Substitutions in a nanobody against nicotinic acid mononucleotide adenyltransferase

The target was nicotinic acid mononucleotide adenyltransferase: MKKIIILLIMLSVSFSYAQKERSLNLNKETNLIEVVYYHDNGEVSQTGYYTAEGKLHGEWFSYCNEGNKIVSAKYDNGIKVGKWFYWSGDNLKEVDYSNNAIASVNEWKNSNTSVASNR

The starting nanobody, numbered sequentially along its chain, was: QLQLVESGGGLVQAGGSLRLSCTASGSYLAMGWFRQGPGKEREFVAVIMAKNDATYYVDSVKGRFTISRDNAKNTLYLQMNSLKSEDTAVYYCAANQAPGQVLYDYWGKGTRVTVSS

Modelled complex:
Amino acid sequence: MKKIIILLIMLSVSFSYAQKERSLNLNKETNLIEVVYYHDNGEVSQTGYYTAEGKLHGEWFSYCNEGNKIVSAKYDNGIKVGKWFYWSGDNLKEVDYSNNAIASVNEWKNSNTSVASNR
Amino acid sequence: QLQLVESGGGLVQAGGSLRLSCTASGSYLAMGWFRQGPGKEREFVAVIMAKNDATYYVDSVKGRFTISRDNAKNTLYLQMNSLKSEDTAVYYCAANQAPGQVLYDYWGKGTRVTVSS
């Protein structure tokens, strides 16, 4: 009896942890499925939208484990569109898409060159 | 691995009704129905969210089809009323799973629905 009750309590706790890998919400006003993905540490790793058919749509963001944005992307019904941004160290890369095709690529050092590390 | 098993397909006269079932072997966040008619691409039919039972339907089935579920049996249903010949298709149950770019990452084998006039 007591061992069965303890087991049931532990199963309840374990069940709660099984829900951390992503969350989905259907927005009835837009008919888009809003999504949040999580890192193993529980912090947000990606946000975005799907159409009900499962195609990538709208603005998508990716984040590192520390919560900094590392990718900004845009889709129109599964098709890459608009400006995409990639942050990697001191670099910012911008890719312009038109209907999945790359229209331009720019790359900058992200305000990074003034600090001397020696000393 | 999430497994999905459909049943309930068959031959039915136009204007008739069928209920499809899909039993899932584990947890999901969203589950839905797709169909592929002869010579056509697979198309979305309906979806339900596990969290709050929010639903969405493709316009061509709205008012005729109802998606629902029985949480105790972990089973998804599609009640199809006022069937038309254009509803003839293989119907697939689909569900979400782990992280990635794919929303529907698990699929059943499909169940055939034929609507005769």

All structures and effects came from comparing computed models, and none was measured.

The first mutant carried Gln97→Ser in the binder's CDR3 loop, where glutamine grazed target Arg22. It was predicted to bind more tightly. Serine made no lasting contact, so the benefit may have come from removing bulk. This mutant became the template, the best design so far.

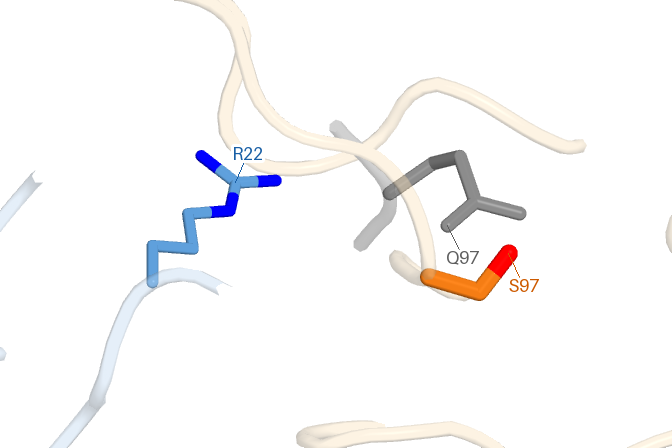
Gln97→Ser is shown near target Arg22, with the old side chain gray, the new one orange and target residues blue. The close-ups each come from a single predicted structure, whose polar contacts are dashed; the description keeps to bonds found in a majority of the models.

Leu29→Val shortened a CDR1 side chain that rested on target Arg22 and Leu24. The modelled interaction got much weaker, and leucine stayed. Valine reached only Leu24, suggesting that leucine's length mattered; new contacts elsewhere did not compensate.

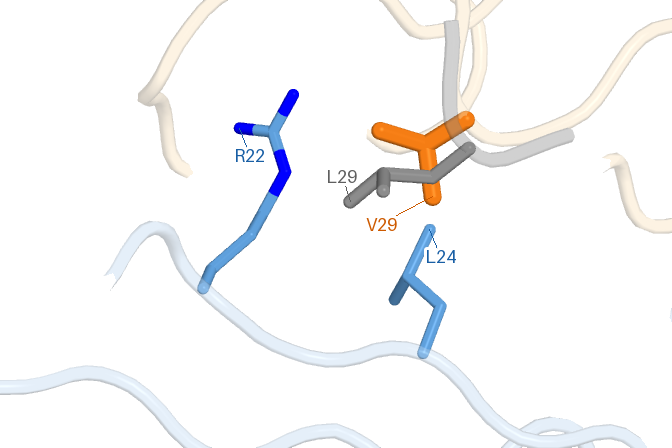
Leu29→Val is shown with target Arg22 and Leu24.

Val102→Trp enlarged a CDR3 residue whose backbone hydrogen-bonded to target Arg22. Predicted binding hardly changed, so valine remained. Tryptophan instead bonded to the backbone of target Glu53 and lay against Gly54, apparently an even trade.

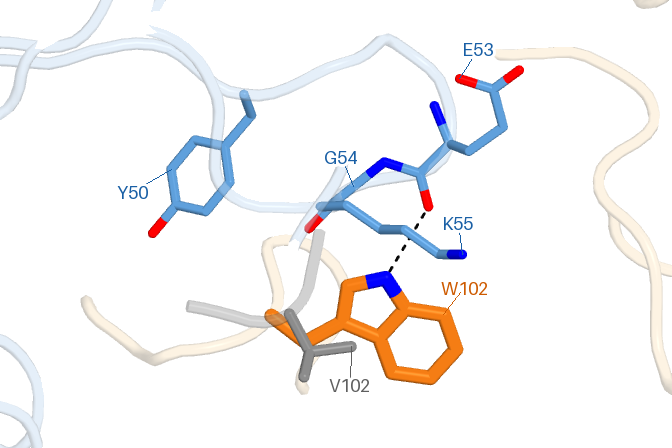
Val102→Trp is shown with target Tyr50, Glu53 and Gly54.

Asn96→Glu altered a CDR3 residue lying against target Arg22. It was expected to hurt greatly and was dropped. Glutamate touched target Leu24 as well as Arg22, but binder Met49 lost Leu24, and binder Thr55 lost its hydrogen bond to target Lys28. The longer side chain probably disturbed the fit, despite a charge complementary to arginine.

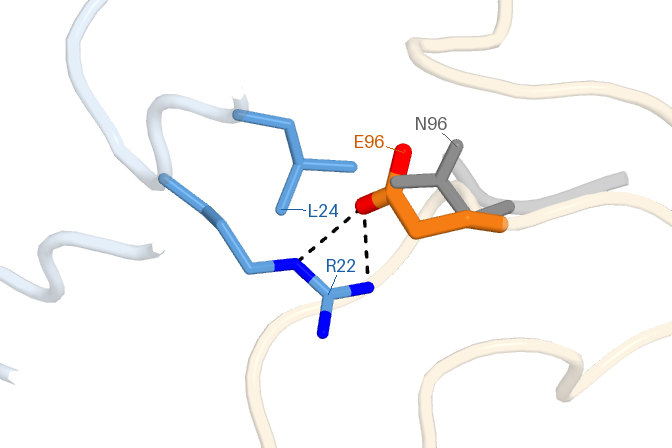
Asn96→Glu is shown with target Arg22 and Leu24.

The next mutant paired Lys51→Ile in CDR2 with Val102→Lys. Lys51 had brushed target Leu24, while Val102 had its backbone bond to target Arg22. Predicted affinity stayed level, and neither was kept. Isoleucine also just brushed Leu24 and Lys102 found no steady partner, suggesting that neither original side chain was essential.

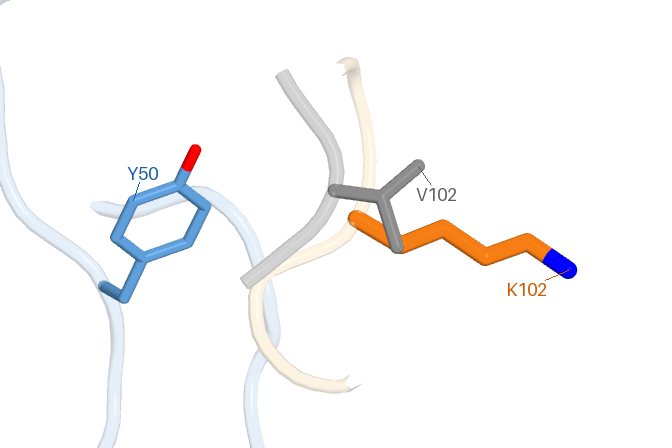
Val102→Lys is shown with target Tyr50.

Thr55→His in CDR2 was combined with Leu103→Lys in CDR3. The original backbones bonded to target Lys28 and Arg22, respectively, and leucine nestled against target Leu24, Tyr50 and Gly54. The pair was predicted to destabilize the complex severely and was discarded. The mutant could not be placed reliably on the target. A charge in leucine's hydrophobic patch was a plausible cause, although histidine may have contributed.

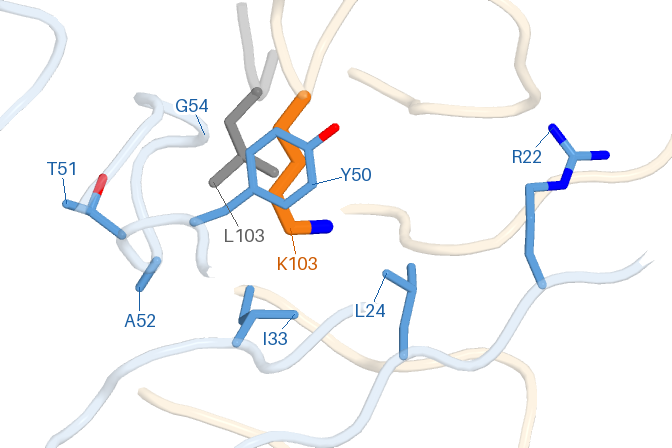
Leu103→Lys is shown with target Leu24, Ile33, Tyr50 and Gly54.

Asn96→Gln lengthened the residue resting on target Arg22 without adding charge. This mutant was expected to be a weaker binder, so the template stood. Like glutamate, glutamine reached target Leu24 while binder Met49 lost it. Extra length therefore seemed harmful in itself, with glutamate's charge perhaps adding to the cost.

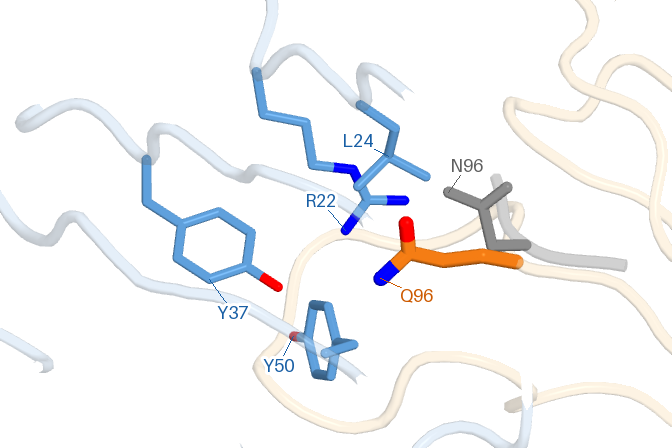
Asn96→Gln is shown with target Arg22 and Leu24.

Pro99→Arg replaced a CDR3 residue in marginal contact with target Tyr37. The modelled interaction got stronger, and the template took up the substitution. Arginine lay against target Gln19 and hydrogen-bonded to it. Binder Ala98 now touched target Glu21 and formed a backbone-to-backbone bond with Arg22, while binder Leu103 took over target Ile33 from binder Met49. Removing the rigid proline may have let the loop settle along the target.

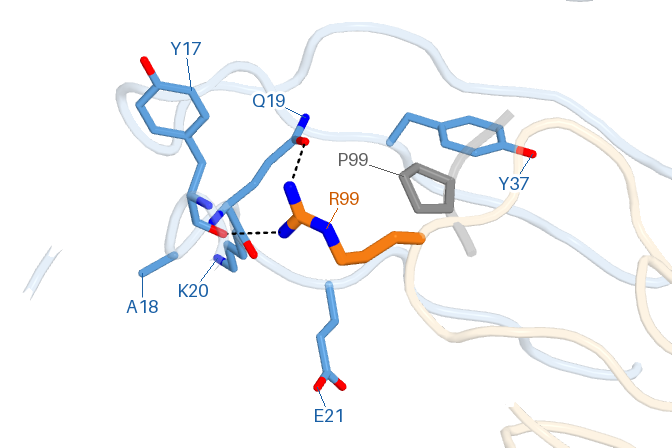
Pro99→Arg is shown with target Gln19, Glu21 and Tyr37.

Gly100→Lys added a side chain where the CDR3 backbone bonded to target Arg22. It was expected neither to help nor to hurt, and glycine stayed. Lysine met target Tyr37 and bonded to Ser45, and the backbone of binder Gln101 bonded to target Tyr37 and Tyr50. However, binder Ala98 and Arg99 lost their hydrogen bonds, which probably cancelled these gains.

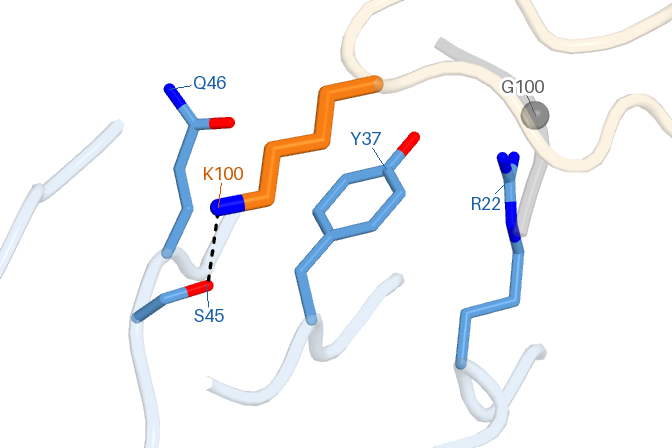
Gly100→Lys is shown with target Arg22, Tyr37 and Ser45, the old binder overlaid on the new pose.

Asn96→Ala and Arg99→His came together. In the template, Asn96 now rested on target Leu24, and Arg99 bonded to target Gln19. The pair was predicted to stabilize the complex, and both were carried forward. Alanine only skimmed target Arg22 and Leu24, histidine lay against target Gln19 and Glu21, and binder Met49 regained target Ile33. Relief of crowding at position 96 would fit the earlier mutants, but neither substitution was tested alone.

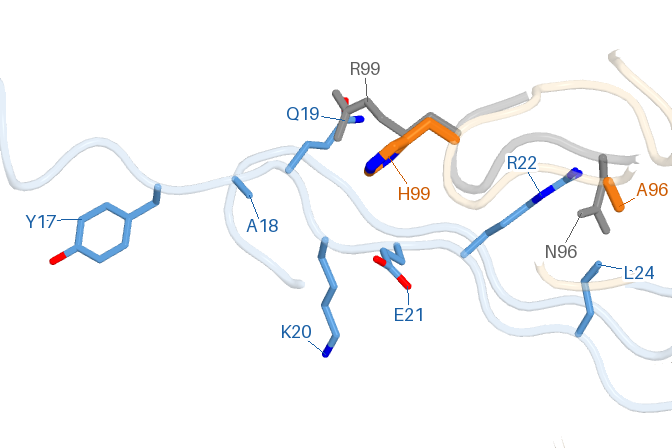
Asn96→Ala and Arg99→His are shown with target Gln19, Glu21, Arg22 and Leu24.

Lys51→Ser was then paired with His99→Arg. Lys51 by now hydrogen-bonded to target Asn25, and His99 touched target Gln19 and Glu21. The mutant was predicted to bind about as tightly, leaving the template unchanged. Serine had no stable contact, while arginine bonded to the Gln19 backbone. This hinted that Ala96 mattered more than His99, though the second substitution blurred the comparison.

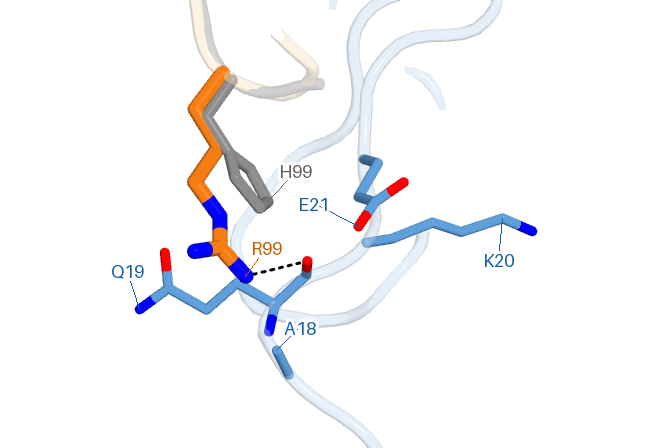
His99→Arg is shown with target Gln19 and Glu21.

Val102→Thr introduced a hydroxyl where the binder's backbone bonded to target Arg22. The modelled interaction held steady, and valine was retained. Threonine preserved the bond, as might be expected of a similarly shaped residue interacting through its main chain.

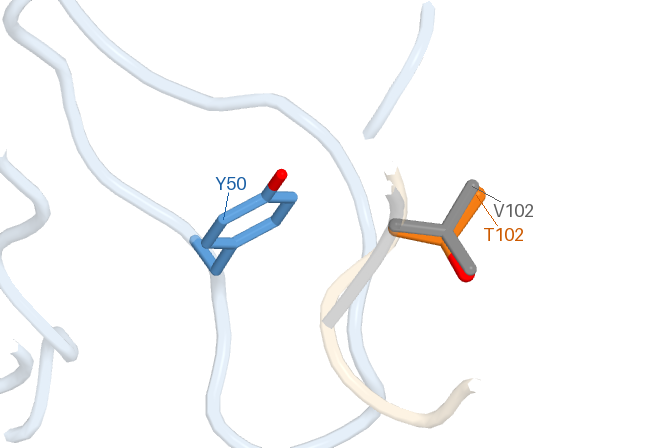
Val102→Thr is shown with target Tyr50.

Lys51→Asn and Tyr56→Ser changed the CDR2 region, where lysine bonded to target Asn25 and tyrosine covered target Asn31 and Ala52. Predicted stability was similar, and neither was adopted. Asn51 made only glancing contacts, but Ser56 hydrogen-bonded to target Asn31, possibly offsetting the lost ring.

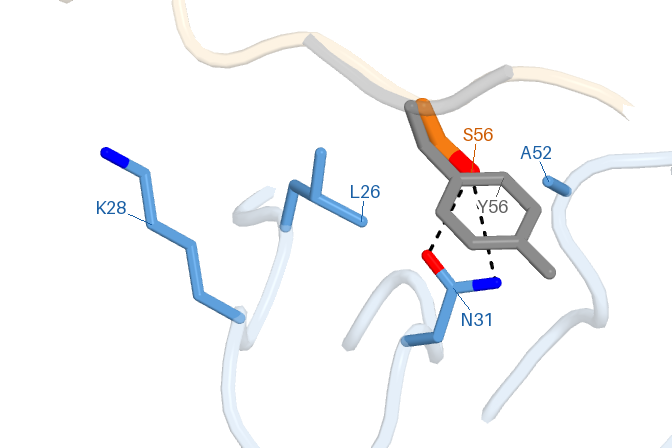
Tyr56→Ser is shown with target Asn31 and Ala52.

His99→Arg was next combined with Gln101→Gly. Histidine lay on target Gln19 and Glu21, whereas glutamine scarcely reached target Tyr37 and Tyr50. The mutant was expected to be a comparable binder and was set aside. Arginine again bonded to the Gln19 backbone, and glycine kept glutamine's faint contacts, suggesting that the side chain at 101 contributed little.

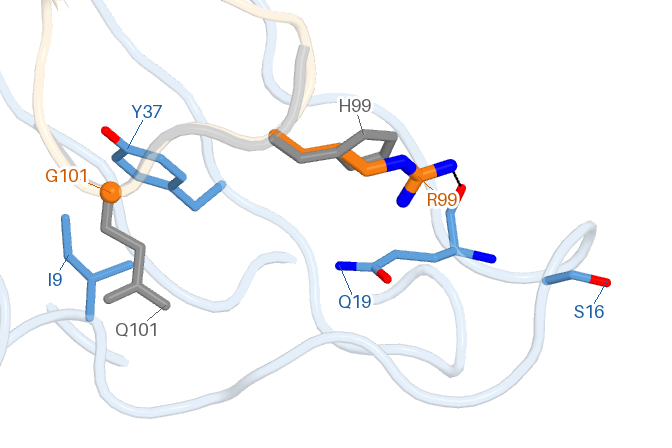
His99→Arg and Gln101→Gly are shown with target Gln19 and Tyr37, the old binder overlaid on the new pose.

Met49→Val and Ala54→Phe redistributed hydrophobic bulk in CDR2. Methionine spanned target Leu24, Asn25, Leu26 and Ile33, and alanine touched Leu26. The pair was expected to make little difference, so the template stayed. Valine kept the three hydrophobic partners, binder Lys51 leaned on target Asn25, and phenylalanine reached target Leu26 and Lys28. This surface apparently accepted more than one nonpolar arrangement.

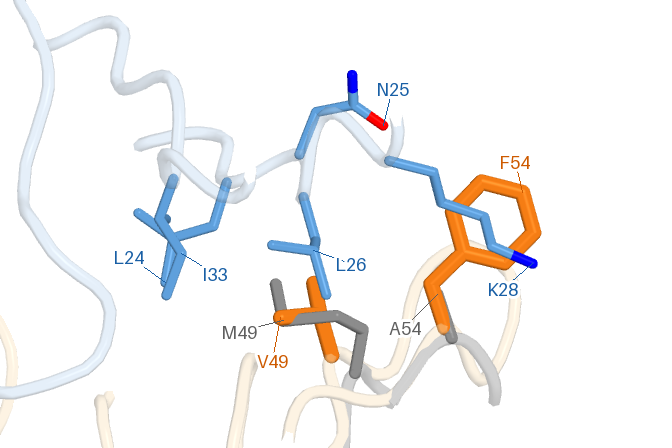
Met49→Val and Ala54→Phe are shown with target Leu24, Leu26, Lys28 and Ile33.

Ala98→Val and His99→Asn altered neighbours that both touched target Glu21; alanine also bonded to the backbone of target Arg22, and histidine met target Gln19. Predicted binding was essentially the same, and neither was kept. Valine preserved alanine's contacts, while asparagine only grazed the target. The surviving backbone bond may have mattered more than either side chain.

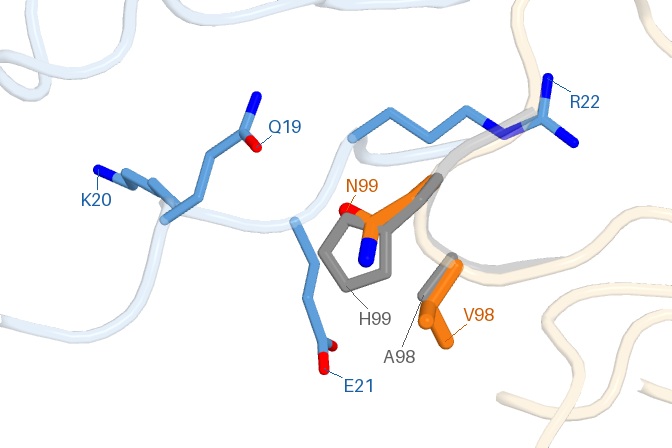
Ala98→Val and His99→Asn are shown with target Gln19, Glu21 and Arg22.

Ser97→Tyr and Gly100→Tyr placed aromatic rings at two positions whose backbones bonded to target Arg22 in the template. The mutant was predicted to bind far more weakly and was rejected. Neither tyrosine found a steady contact, and the nanobody shifted, separating its Leu29, Thr55 and His99 from target Arg22, Lys28 and Gln19, respectively. The loop probably lacked room for one or both rings.

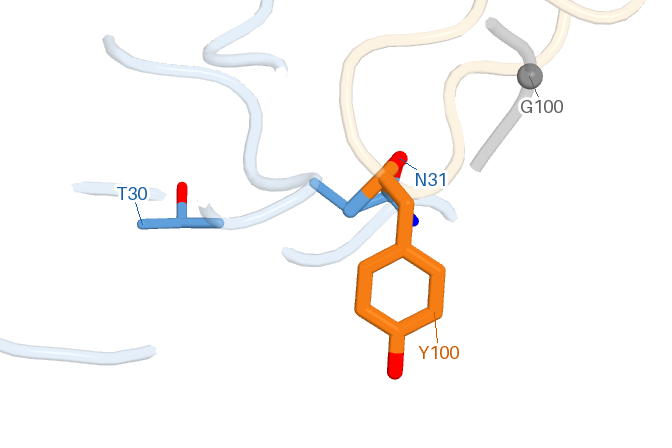
Gly100→Tyr is shown with target Thr30 and Asn31, the old binder overlaid on the new pose.

The best design overall carried Asn96→Ala, Gln97→Ser and Pro99→His. Its interface was modelled with confidence, and it was predicted to bind far more tightly than the starting nanobody. Its sequence was: QLQLVESGGGLVQAGGSLRLSCTASGSYLAMGWFRQGPGKEREFVAVIMAKNDATYYVDSVKGRFTISRDNAKNTLYLQMNSLKSEDTAVYYCAAASAHGQVLYDYWGKGTRVTVSS

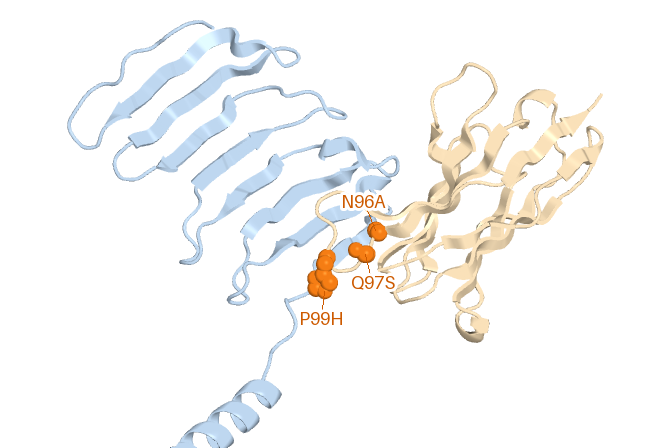
The final complex is shown with the target pale blue, the binder pale orange and the substituted side chains as orange spheres.

The predictions favored a CDR3 that laid its backbone against the target loop from Gln19 to Arg22. Target Arg22 was the hub, hydrogen-bonding to the backbones of binder residues 97, 98, 100, 102 and 103 and forming a salt bridge with binder Asp105. This arrangement seemed best served by small side chains at 96 and 97 and a polar residue in place of proline at 99.

The target's strands suited nonpolar partners: binder Leu29, Met49 and Leu103 surrounded target Leu24, and the last two also covered target Ile33. Binder Phe34, Phe44 and Tyr104 met the target around Glu53, although they were never varied. Binder positions 49, 51, 54, 56, 98, 101 and 102 tolerated the substitutions tried, as position 100 did lysine, without predicted gain. The models argued against shortening Leu29 or lengthening residue 96 and, on the evidence of double mutants only, against lysine at 103 with histidine at 55, or bulky rings at 97 and 100.